# Reading substitutions in a nanobody against an HRDC domain-containing protein

Target, an HRDC domain-containing protein from Flavobacteriaceae: LQQPGSFMMTEDHIYEVGGSDSIVSAGRSGGTDENLVKILKELRKNVAKKRGLAPYLVFQDPSLEDMALKYPVTIEELGNIHGVGEGKAKKYGQEFIDTISRYVEENDITR

Starting binder, a nanobody (VHH): EVQLVESGGGVVQPGGSLRLSCVASRIKFGLFLMAWYRQTPGNQRDWLATIFWFGLTDYADSVKGRFTVSRDNAKNTVYLQMNSLRPEDTALYYCRDGLNDYWGQGTLVTVSS

Predicted complex (target, then binder):
């Protein structure tokens, strides 16, 4: 918030051990966070199974990729994700924002 | 790298119960998805149960109603409660971090009279 570099504590990709210095490289700085995409795809599969839907009817791949770029942590933020909208965010989104919130906290992601 | 250690296996009579534990250490990205599998000689590993970090679970039909997966996030431990055990449940049981493809070494369960 106060420092211009709070997002980046890090800048580049180099390694997965966060926090050796203020230089951190996660897939985030190079775009979509591939580890988060993997988590969200597994979540989508389980949510879709419980609801008797094909996974793409919950969220399509581009939506999950956009979540892994923007890190939405509220239903409102999720509704602004590509391909999601307010309806889908309210209908399917709670488990996704909860998972993203935990991921952001566990990996010290700056949004 | 994640390290997974299964325990709790042993010999039990048909109809008996066992609780398996899987303790994780050196965790990377958190334990968002954990699963239990089992393997008999000469066969592929069979998926049994999955548990997400917030408690969502899923089970293979062959064990639904008899096995319960649970987790204690404070201890980085996942459990498999196995009830009403049958001889066909005899196997080497593994836990897996489903996101990072790490497996434990397994714990042997033998169901025999």
């Amino acid at each position: 918030l106060q420092q211009p570099g709070s997002f980046m504590m890090t800048e580049d990709h180099i390694y997965e051990v966060g926090g050796s210095d203020s230089i951190v490289s996660a897939g985030r700085s190079g775009g979509t966070d591939e580890n988060l995409v993997k988590i969200l795809k597994e979540l989508r599969k389980n949510v879709a199974k419980k609801r008797g839907l094909a996974p793409y009817l919950v969220f399509q791949d581009p939506s999950l990729e956009d979540m892994a770029l923007k890190y939405p942590v509220t239903i409102e933020e999720l509704g602004n994700i590509h391909g999601v909208g307010e309806g889908k965010a309210k209908k399917y989104g709670q488990e996704f924002i909860d998972t993203i919130s935990r991921y952001v906290e566990e990996n010290d992601i700056t949004r | 790298e994640v390290q997974l250690v299964e325990s709790g296996g042993g010999v039990v009579q048909p109809g008996g119960s066992l609780r398996l534990s899987c303790v994780a250490s050196r965790i990377k990205f958190g334990l968002f998805l954990m699963a239990w599998y089992r393997q008999t000689p000469g066969n592929q590993r069979d998926w049994l149960a999955t548990i997400f970090w917030f408690g969502l679970t899923d089970y293979a039909d062959s064990v639904k109603g008899r096995f319960t997966v649970s987790r204690d996030n404070a201890k980085n431990t996942v459990y498999l409660q196995m009830n009403s055990l049958r001889p066909e449940d005899t196997a080497l049981y593994y836990c897996r971090d489903g996101l990072n493809d790490y497996w434990g070494q397994g714990t042997l369960v033998t169901v025999s009279s």

The site is mostly helical. Along the target's stretch from N35 to K50, hydrophobic I39, L43 and V47 lie among polar and charged residues such as K38, E42, N46 and K49. A second stretch contributes E95, D98, T99, R102, Y103 and E106. The starting nanobody meets this surface with all three CDRs, chiefly CDR2. Numbering runs sequentially along each chain rather than by an antibody scheme.

However plausible they seem, all structures and binding effects here are computed, not measured. Every substitution is in the binder, and each mutant is made from and compared with the parent, the best design so far.

## Mutant 1: W53Y

Q: Does W53Y damage the interface between binder and target?

A: Yes, predicted binding suffers, so the starting design remains the parent. In CDR2, W53 packs against the target's D98, T99 and R102 and hydrogen bonds to T99. Tyrosine touches only R102, with a hydrogen bond, and the binder shifts, pulling its F54 off the target's L43 and E95. New contacts elsewhere apparently cannot replace the broad indole ring.

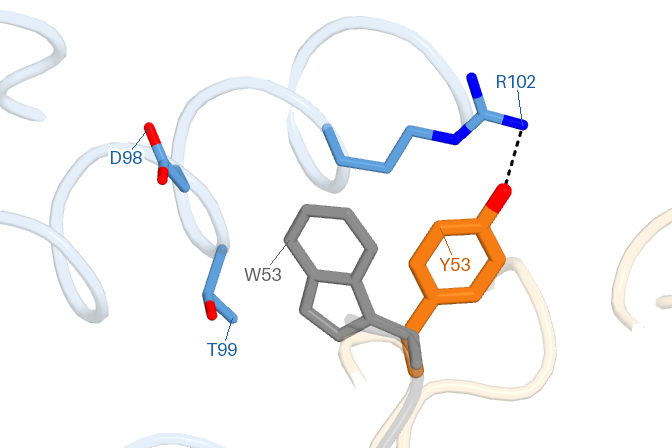
W53Y near target D98, T99 and R102, with the old side chain gray, the new one orange and target residues blue. Here and below, any dashes link polar atoms that lie close in one sampled model; the text goes by what most predictions agree on, which may be fewer bonds.

## Mutant 2: D58Y

Q: Does D58Y leave binding unchanged?

A: No, predicted binding goes up, and this mutant becomes the parent. D58, in CDR2, forms a salt bridge with the target's K49. Tyrosine instead packs against L43, N46 and K50 and hydrogen bonds to E95. The pose adjusts, bringing the binder's framework W47 onto K49 and its W53 onto I39 and Y103. Covering partly hydrophobic surface seems worth more than an exposed ion pair.

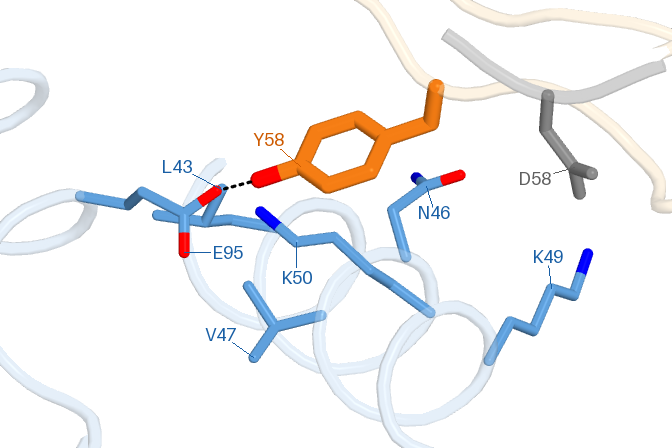
D58Y with target L43, N46, V47, K49, K50 and E95.

## Mutant 3: Y58Q

Q: Does Y58Q gain or lose affinity relative to the parent?

A: It loses a great deal of predicted affinity, and Y58 stays. No reliable bound structure emerges, so the new contacts are unknown. Glutamine can hydrogen bond, but it lacks the flat ring that rests on the target's L43, N46 and K50, which suggests that packing is what matters here.

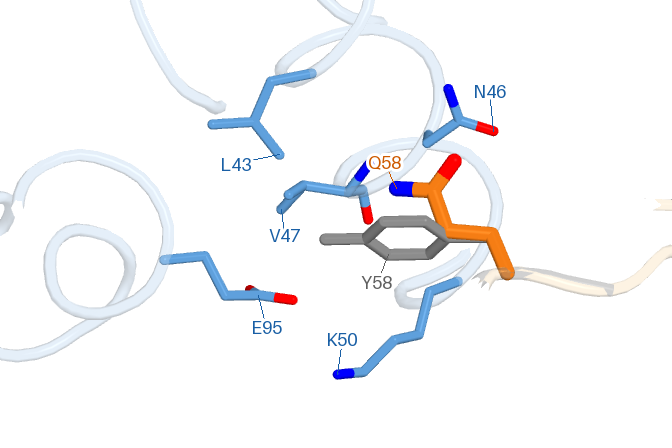
Y58Q laid onto the parent's pose, beside target L43, N46, V47, K50 and E95.

## Mutant 4: Y58F

Q: Would the nanobody bind better or worse after Y58F?

A: Better, by prediction, and F58 is carried forward. Removing the hydroxyl sacrifices the hydrogen bond to the target's E95, but the ring keeps L43, N46 and K50 and also reaches V47. The binder's T50 gains a hydrogen bond to N46. A wholly nonpolar ring probably settles more comfortably against leucine and valine.

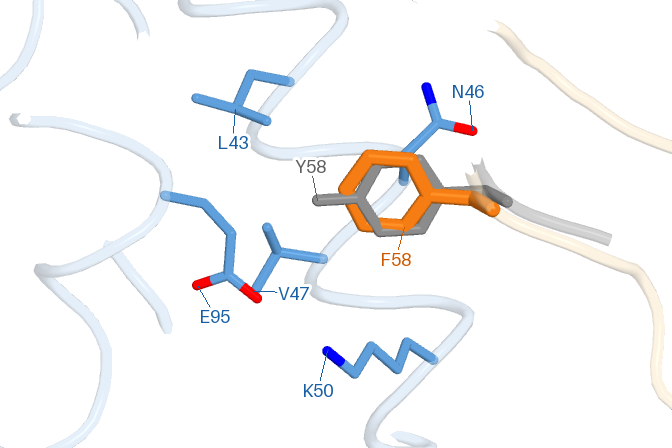
Y58F among target L43, N46, V47, K50 and E95.

## Mutant 5: L56Q

Q: If the parent acquires L56Q, which way does binding move?

A: Sharply downward, most likely, so the parent keeps L56. This CDR2 leucine packs against the target's E95, whereas glutamine only grazes E95 and T99. A polar neighbour does not always call for a polar partner: glutamate has a hydrocarbon stem, and leucine may fit against it better than an amide does.

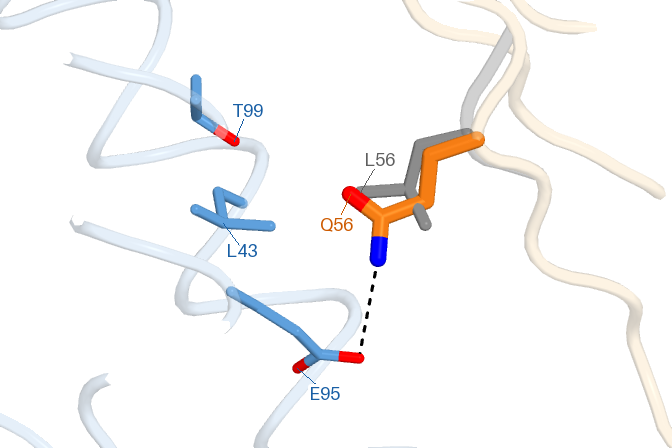
L56Q near target L43, E95 and T99, with the parent laid onto the new pose.

## Mutant 6: R96L

Q: Would R96L make the binder better?

A: Probably not; it is predicted to be worse and is dropped. R96, in CDR3, only brushes the target's E42. Leucine finds no lasting partner, and the pose shifts. So faint a contact hardly explains the loss, though arginine might offer longer-range attraction or support the loop.

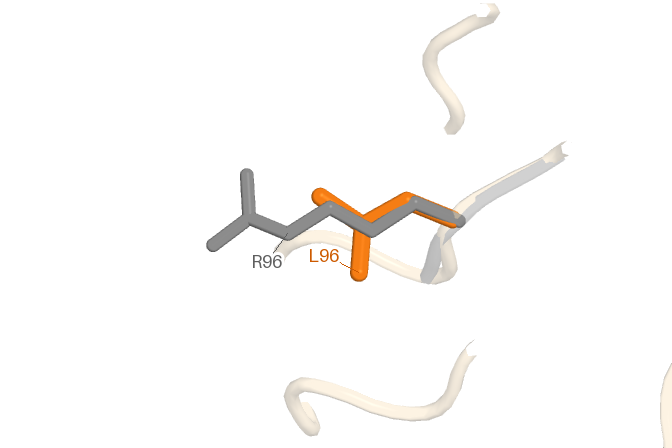
R96L with the parent laid onto the new pose and no target residue close enough to draw.

## Mutant 7: L56G

Q: Does L56G harm the interface?

A: Yes, predicted binding suffers badly, and L56 stays. The mutant has no dependable pose. Glycine removes the whole side chain that leans on the target's E95, and it may also loosen the loop carrying the binder's W53 and F54.

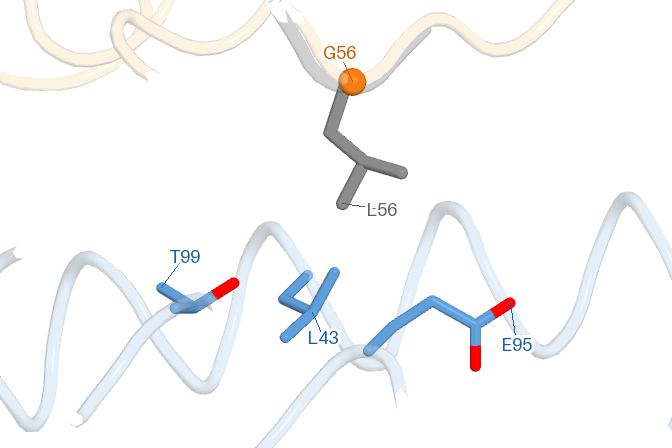
L56G laid onto the parent's pose, near target L43, E95 and T99.

## Mutant 8: F54V

Q: Is binding the same after F54V?

A: No, predicted binding falls steeply, so F54 stays. This CDR2 ring lies across the target's D98, T99 and R102, while valine reaches only D98. The binder moves, gaining some contacts but losing those of its W47 with K49 and its T50 with N46. Hydrophobicity without the ring's reach appears insufficient.

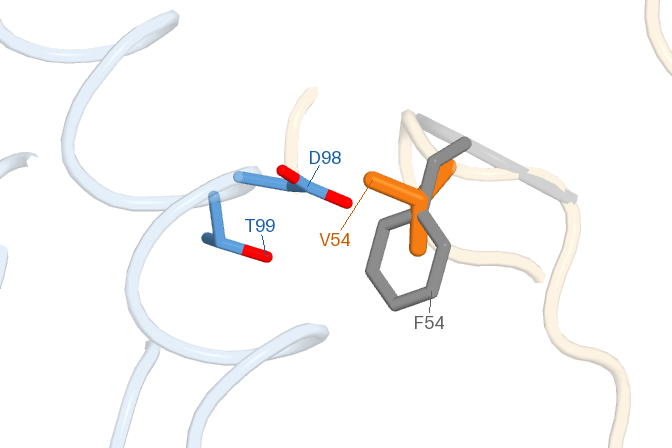
F54V near target D98 and T99, with the parent laid onto the new pose.

## Mutant 9: W53F

Q: Does the W53F mutant gain or lose affinity?

A: It loses heavily in predicted affinity, and W53 stays. Tryptophan now spans the target's T99, R102, Y103 and E106, hydrogen bonding to E106. Phenylalanine retains only packing with E106, and the binder's F58 loses K50. Since tyrosine also falls short, the position seems to need the larger double ring, perhaps with its NH donor.

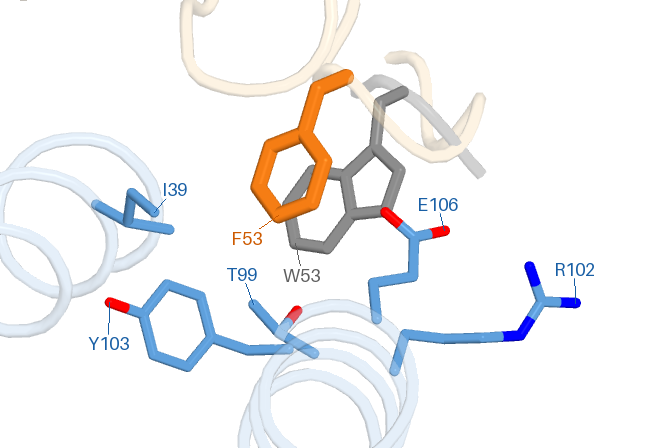
W53F with target I39, T99, R102, Y103 and E106.

## Mutant 10: F58N

Q: Is binding better or worse after F58N?

A: Much worse, the prediction says, and F58 stays. No trustworthy pose is found. Asparagine is probably too short and polar to cover the target's L43, N46, V47 and K50. Aspartate, glutamine and asparagine all trail the aromatic residues at this position.

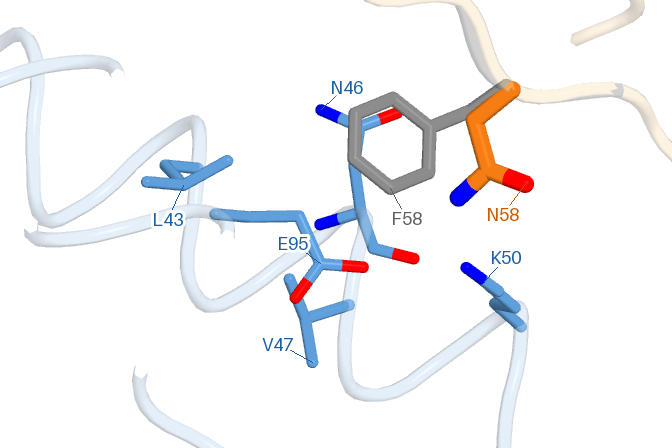
F58N laid onto the parent's pose, among target L43, N46, V47, K50 and E95.

## Mutant 11: F54Y

Q: Suppose the parent acquires F54Y; where does binding go?

A: Probably nowhere; predicted binding stays about flat, and the parent keeps F54. Tyrosine still packs on the target's T99 and R102, gives up D98, and hydrogen bonds to T99, including its backbone. Those bonds may merely repay the cost of taking the hydroxyl out of water. The ring appears to be the essential part.

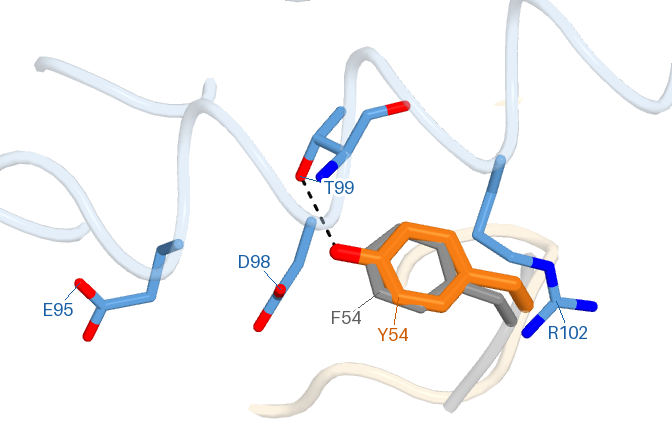
F54Y beside target E95, D98, T99 and R102.

## Mutant 12: L56A

Q: Would L56A improve the binder?

A: Probably not; it looks far worse in prediction and is discarded. No convincing complex results. Alanine is nonpolar and less flexible than glycine, yet its methyl group presumably cannot fill the space leucine occupies beside the target's E95.

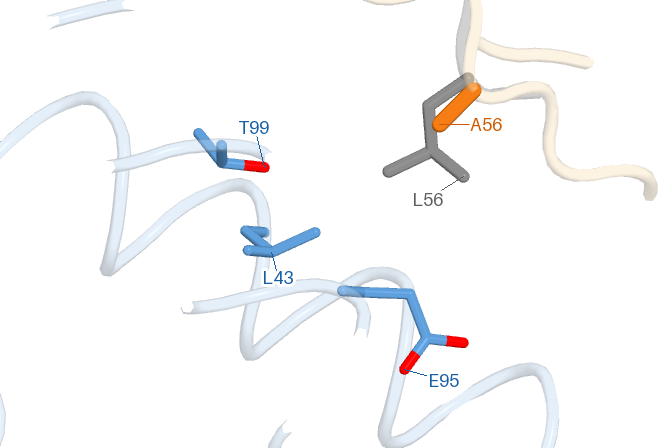
L56A laid onto the parent's pose, near target L43, E95 and T99.

## Mutant 13: L56V

Q: Does L56V damage the interface?

A: Yes, predicted binding suffers greatly, and L56 stays. Again the pose is uncertain. Valine is hydrophobic, but it is shorter and branches closer to the backbone, so it may miss the target's E95. Together, the replacements suggest a need for both leucine's length and its nonpolar tip, although this modest contact does not fully explain such large losses.

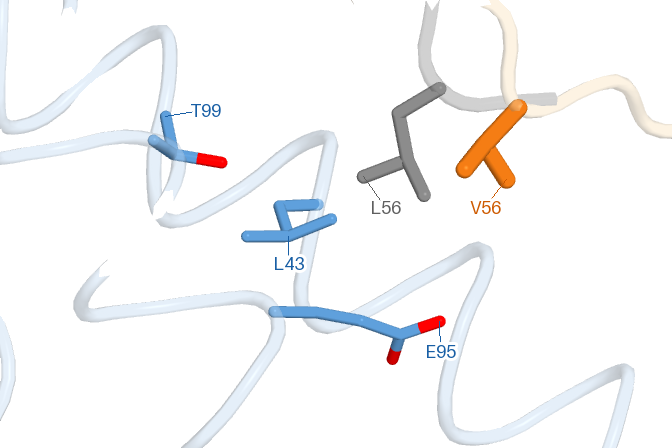
L56V near target L43, E95 and T99.

## Mutant 14: F32I

Q: Does F32I leave binding unchanged?

A: Yes, predicted binding is essentially unchanged, and the parent keeps F32. This CDR1 residue packs on the target's I39 and Y103. Isoleucine holds I39 but loses Y103, while the binder's L99 picks up E42. A nonpolar contact with I39 seems enough here, even without a ring.

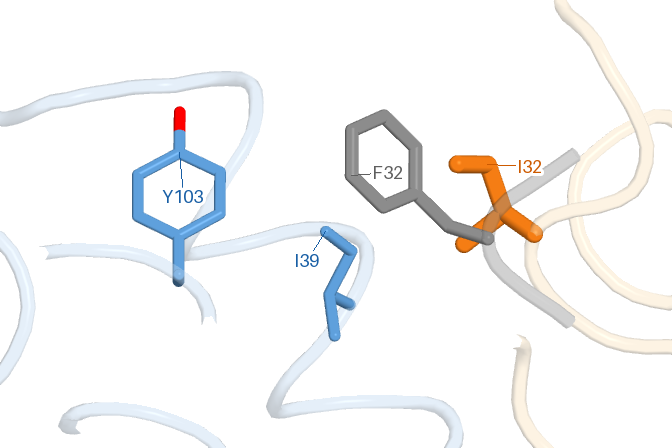
F32I beside target I39 and Y103.

## Mutant 15: L33V+L99N

Q: Does L33V+L99N gain or lose affinity against the parent?

A: It gains predicted affinity and becomes the parent. In CDR1, L33 packs on the target's E42, and valine adds I39. In CDR3, L99 packs on K38 and I39; asparagine keeps K38 and hydrogen bonds to the backbone of I39. The binder's F52 also reaches I39. The fit around I39 may be closer, but neither substitution is tested alone, so the credit belongs to the pair.

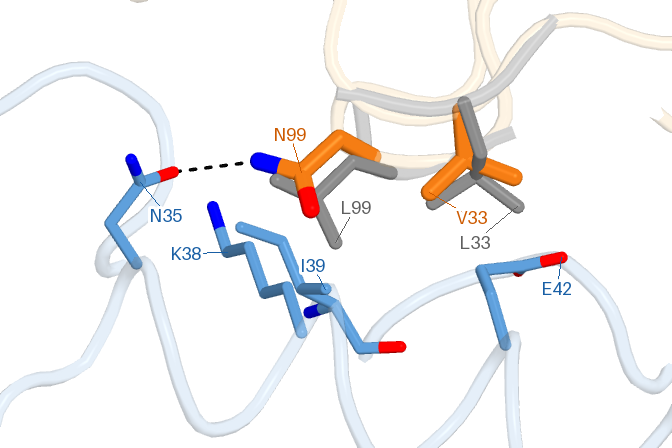
L33V+L99N near target N35, K38, I39 and E42, with the earlier parent laid onto the new pose.

## Mutant 16: F29L+R96V

Q: Would the nanobody bind better or worse with F29L+R96V?

A: Far worse, according to the prediction, and neither substitution is kept. F29, in CDR1, only skims the target's I23 and N35. R96 now forms a salt bridge with E42, though it sits near the like-charged K45. Neither replacement holds a steady contact, the pose shifts, and the binder's F52 leaves I39. The blame cannot be divided between the two changes.

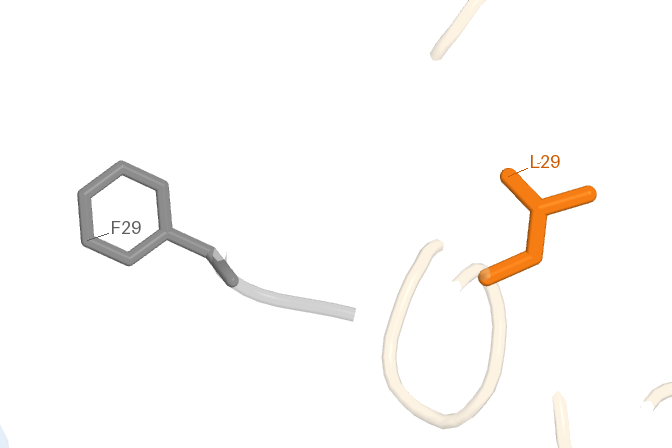
The F29L substitution, with the parent laid onto the new pose and no target residue close enough to draw.

## Mutant 17: D101A

Q: If the parent takes on D101A, which way does binding move?

A: Probably neither way; predicted binding is about level, and D101 stays. Neither aspartate nor alanine at this CDR3 position touches the target consistently. The pose shifts and the binder's R96 loses its salt bridge to the target's E42 at no clear cost, so that bridge alone is unlikely to explain arginine's value.

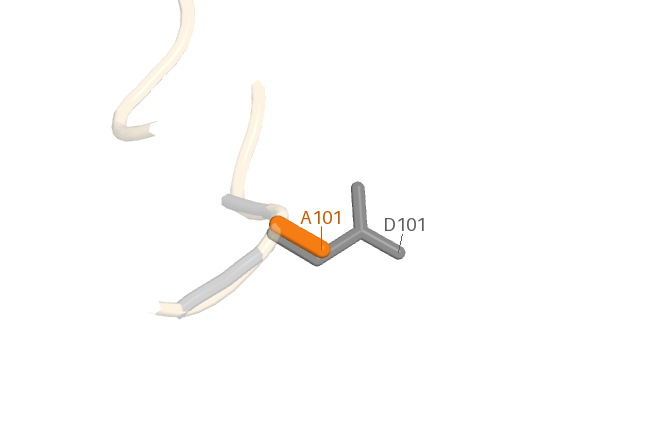
D101A with the parent laid onto the new pose and no target residue close enough to draw.

## Mutant 18: R96L+D101L

Q: Would R96L+D101L make a better binder?

A: Probably not; predicted binding is far worse, and the parent stands. The pose changes, and L96 trades the salt bridge with the target's E42 for packing on F7, outside the site. Position 101 still has no steady partner. The loss agrees with R96L alone, though D101L may contribute, perhaps by disturbing CDR3.

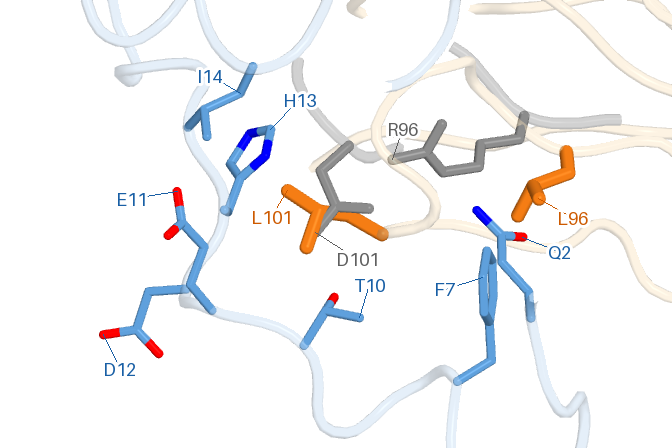
R96L+D101L with target Q2, F7, T10, E11, D12, H13 and I14.

## The resulting design

The best design overall is mutant 15, which differs from the start by L33V+D58F+L99N. It is predicted to bind far better than the starting nanobody, and its interface is modelled with confidence.

Final sequence: EVQLVESGGGVVQPGGSLRLSCVASRIKFGLFVMAWYRQTPGNQRDWLATIFWFGLTFYADSVKGRFTVSRDNAKNTVYLQMNSLRPEDTALYYCRDGNNDYWGQGTLVTVSS

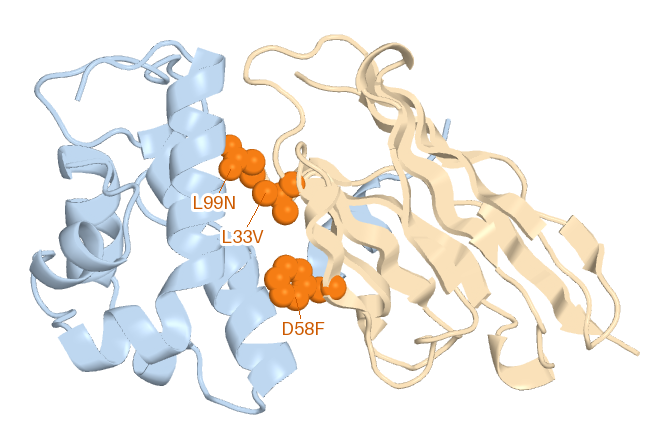
The final complex, with the target pale blue, the binder pale orange and side chains that differ from the start as orange spheres.

## What this target wants

The predictions favor an interface carried by large CDR2 side chains. Position 58 prefers an aromatic ring, best phenylalanine, against the target's L43, N46, V47 and K50. Position 53 prefers tryptophan, spanning I39, T99, R102 and Y103 and hydrogen bonding to E106. Position 54 accepts phenylalanine or tyrosine over T99 and R102, and position 56 favors leucine beside E95.

Around the target's I39, the predictions accept phenylalanine or isoleucine at binder position 32 and favor V33 with N99 as a pair. They also favor keeping R96, for uncertain reasons, while D101 can become alanine.

They disfavor smaller rings at 53, valine at 54, shorter or polar residues at 56, nonaromatic polar residues at 58 and aliphatic replacements at 96. Although much of this surface is charged, well-fitted packing generally counts for more in the modelled binding than an extra hydrogen bond or salt bridge.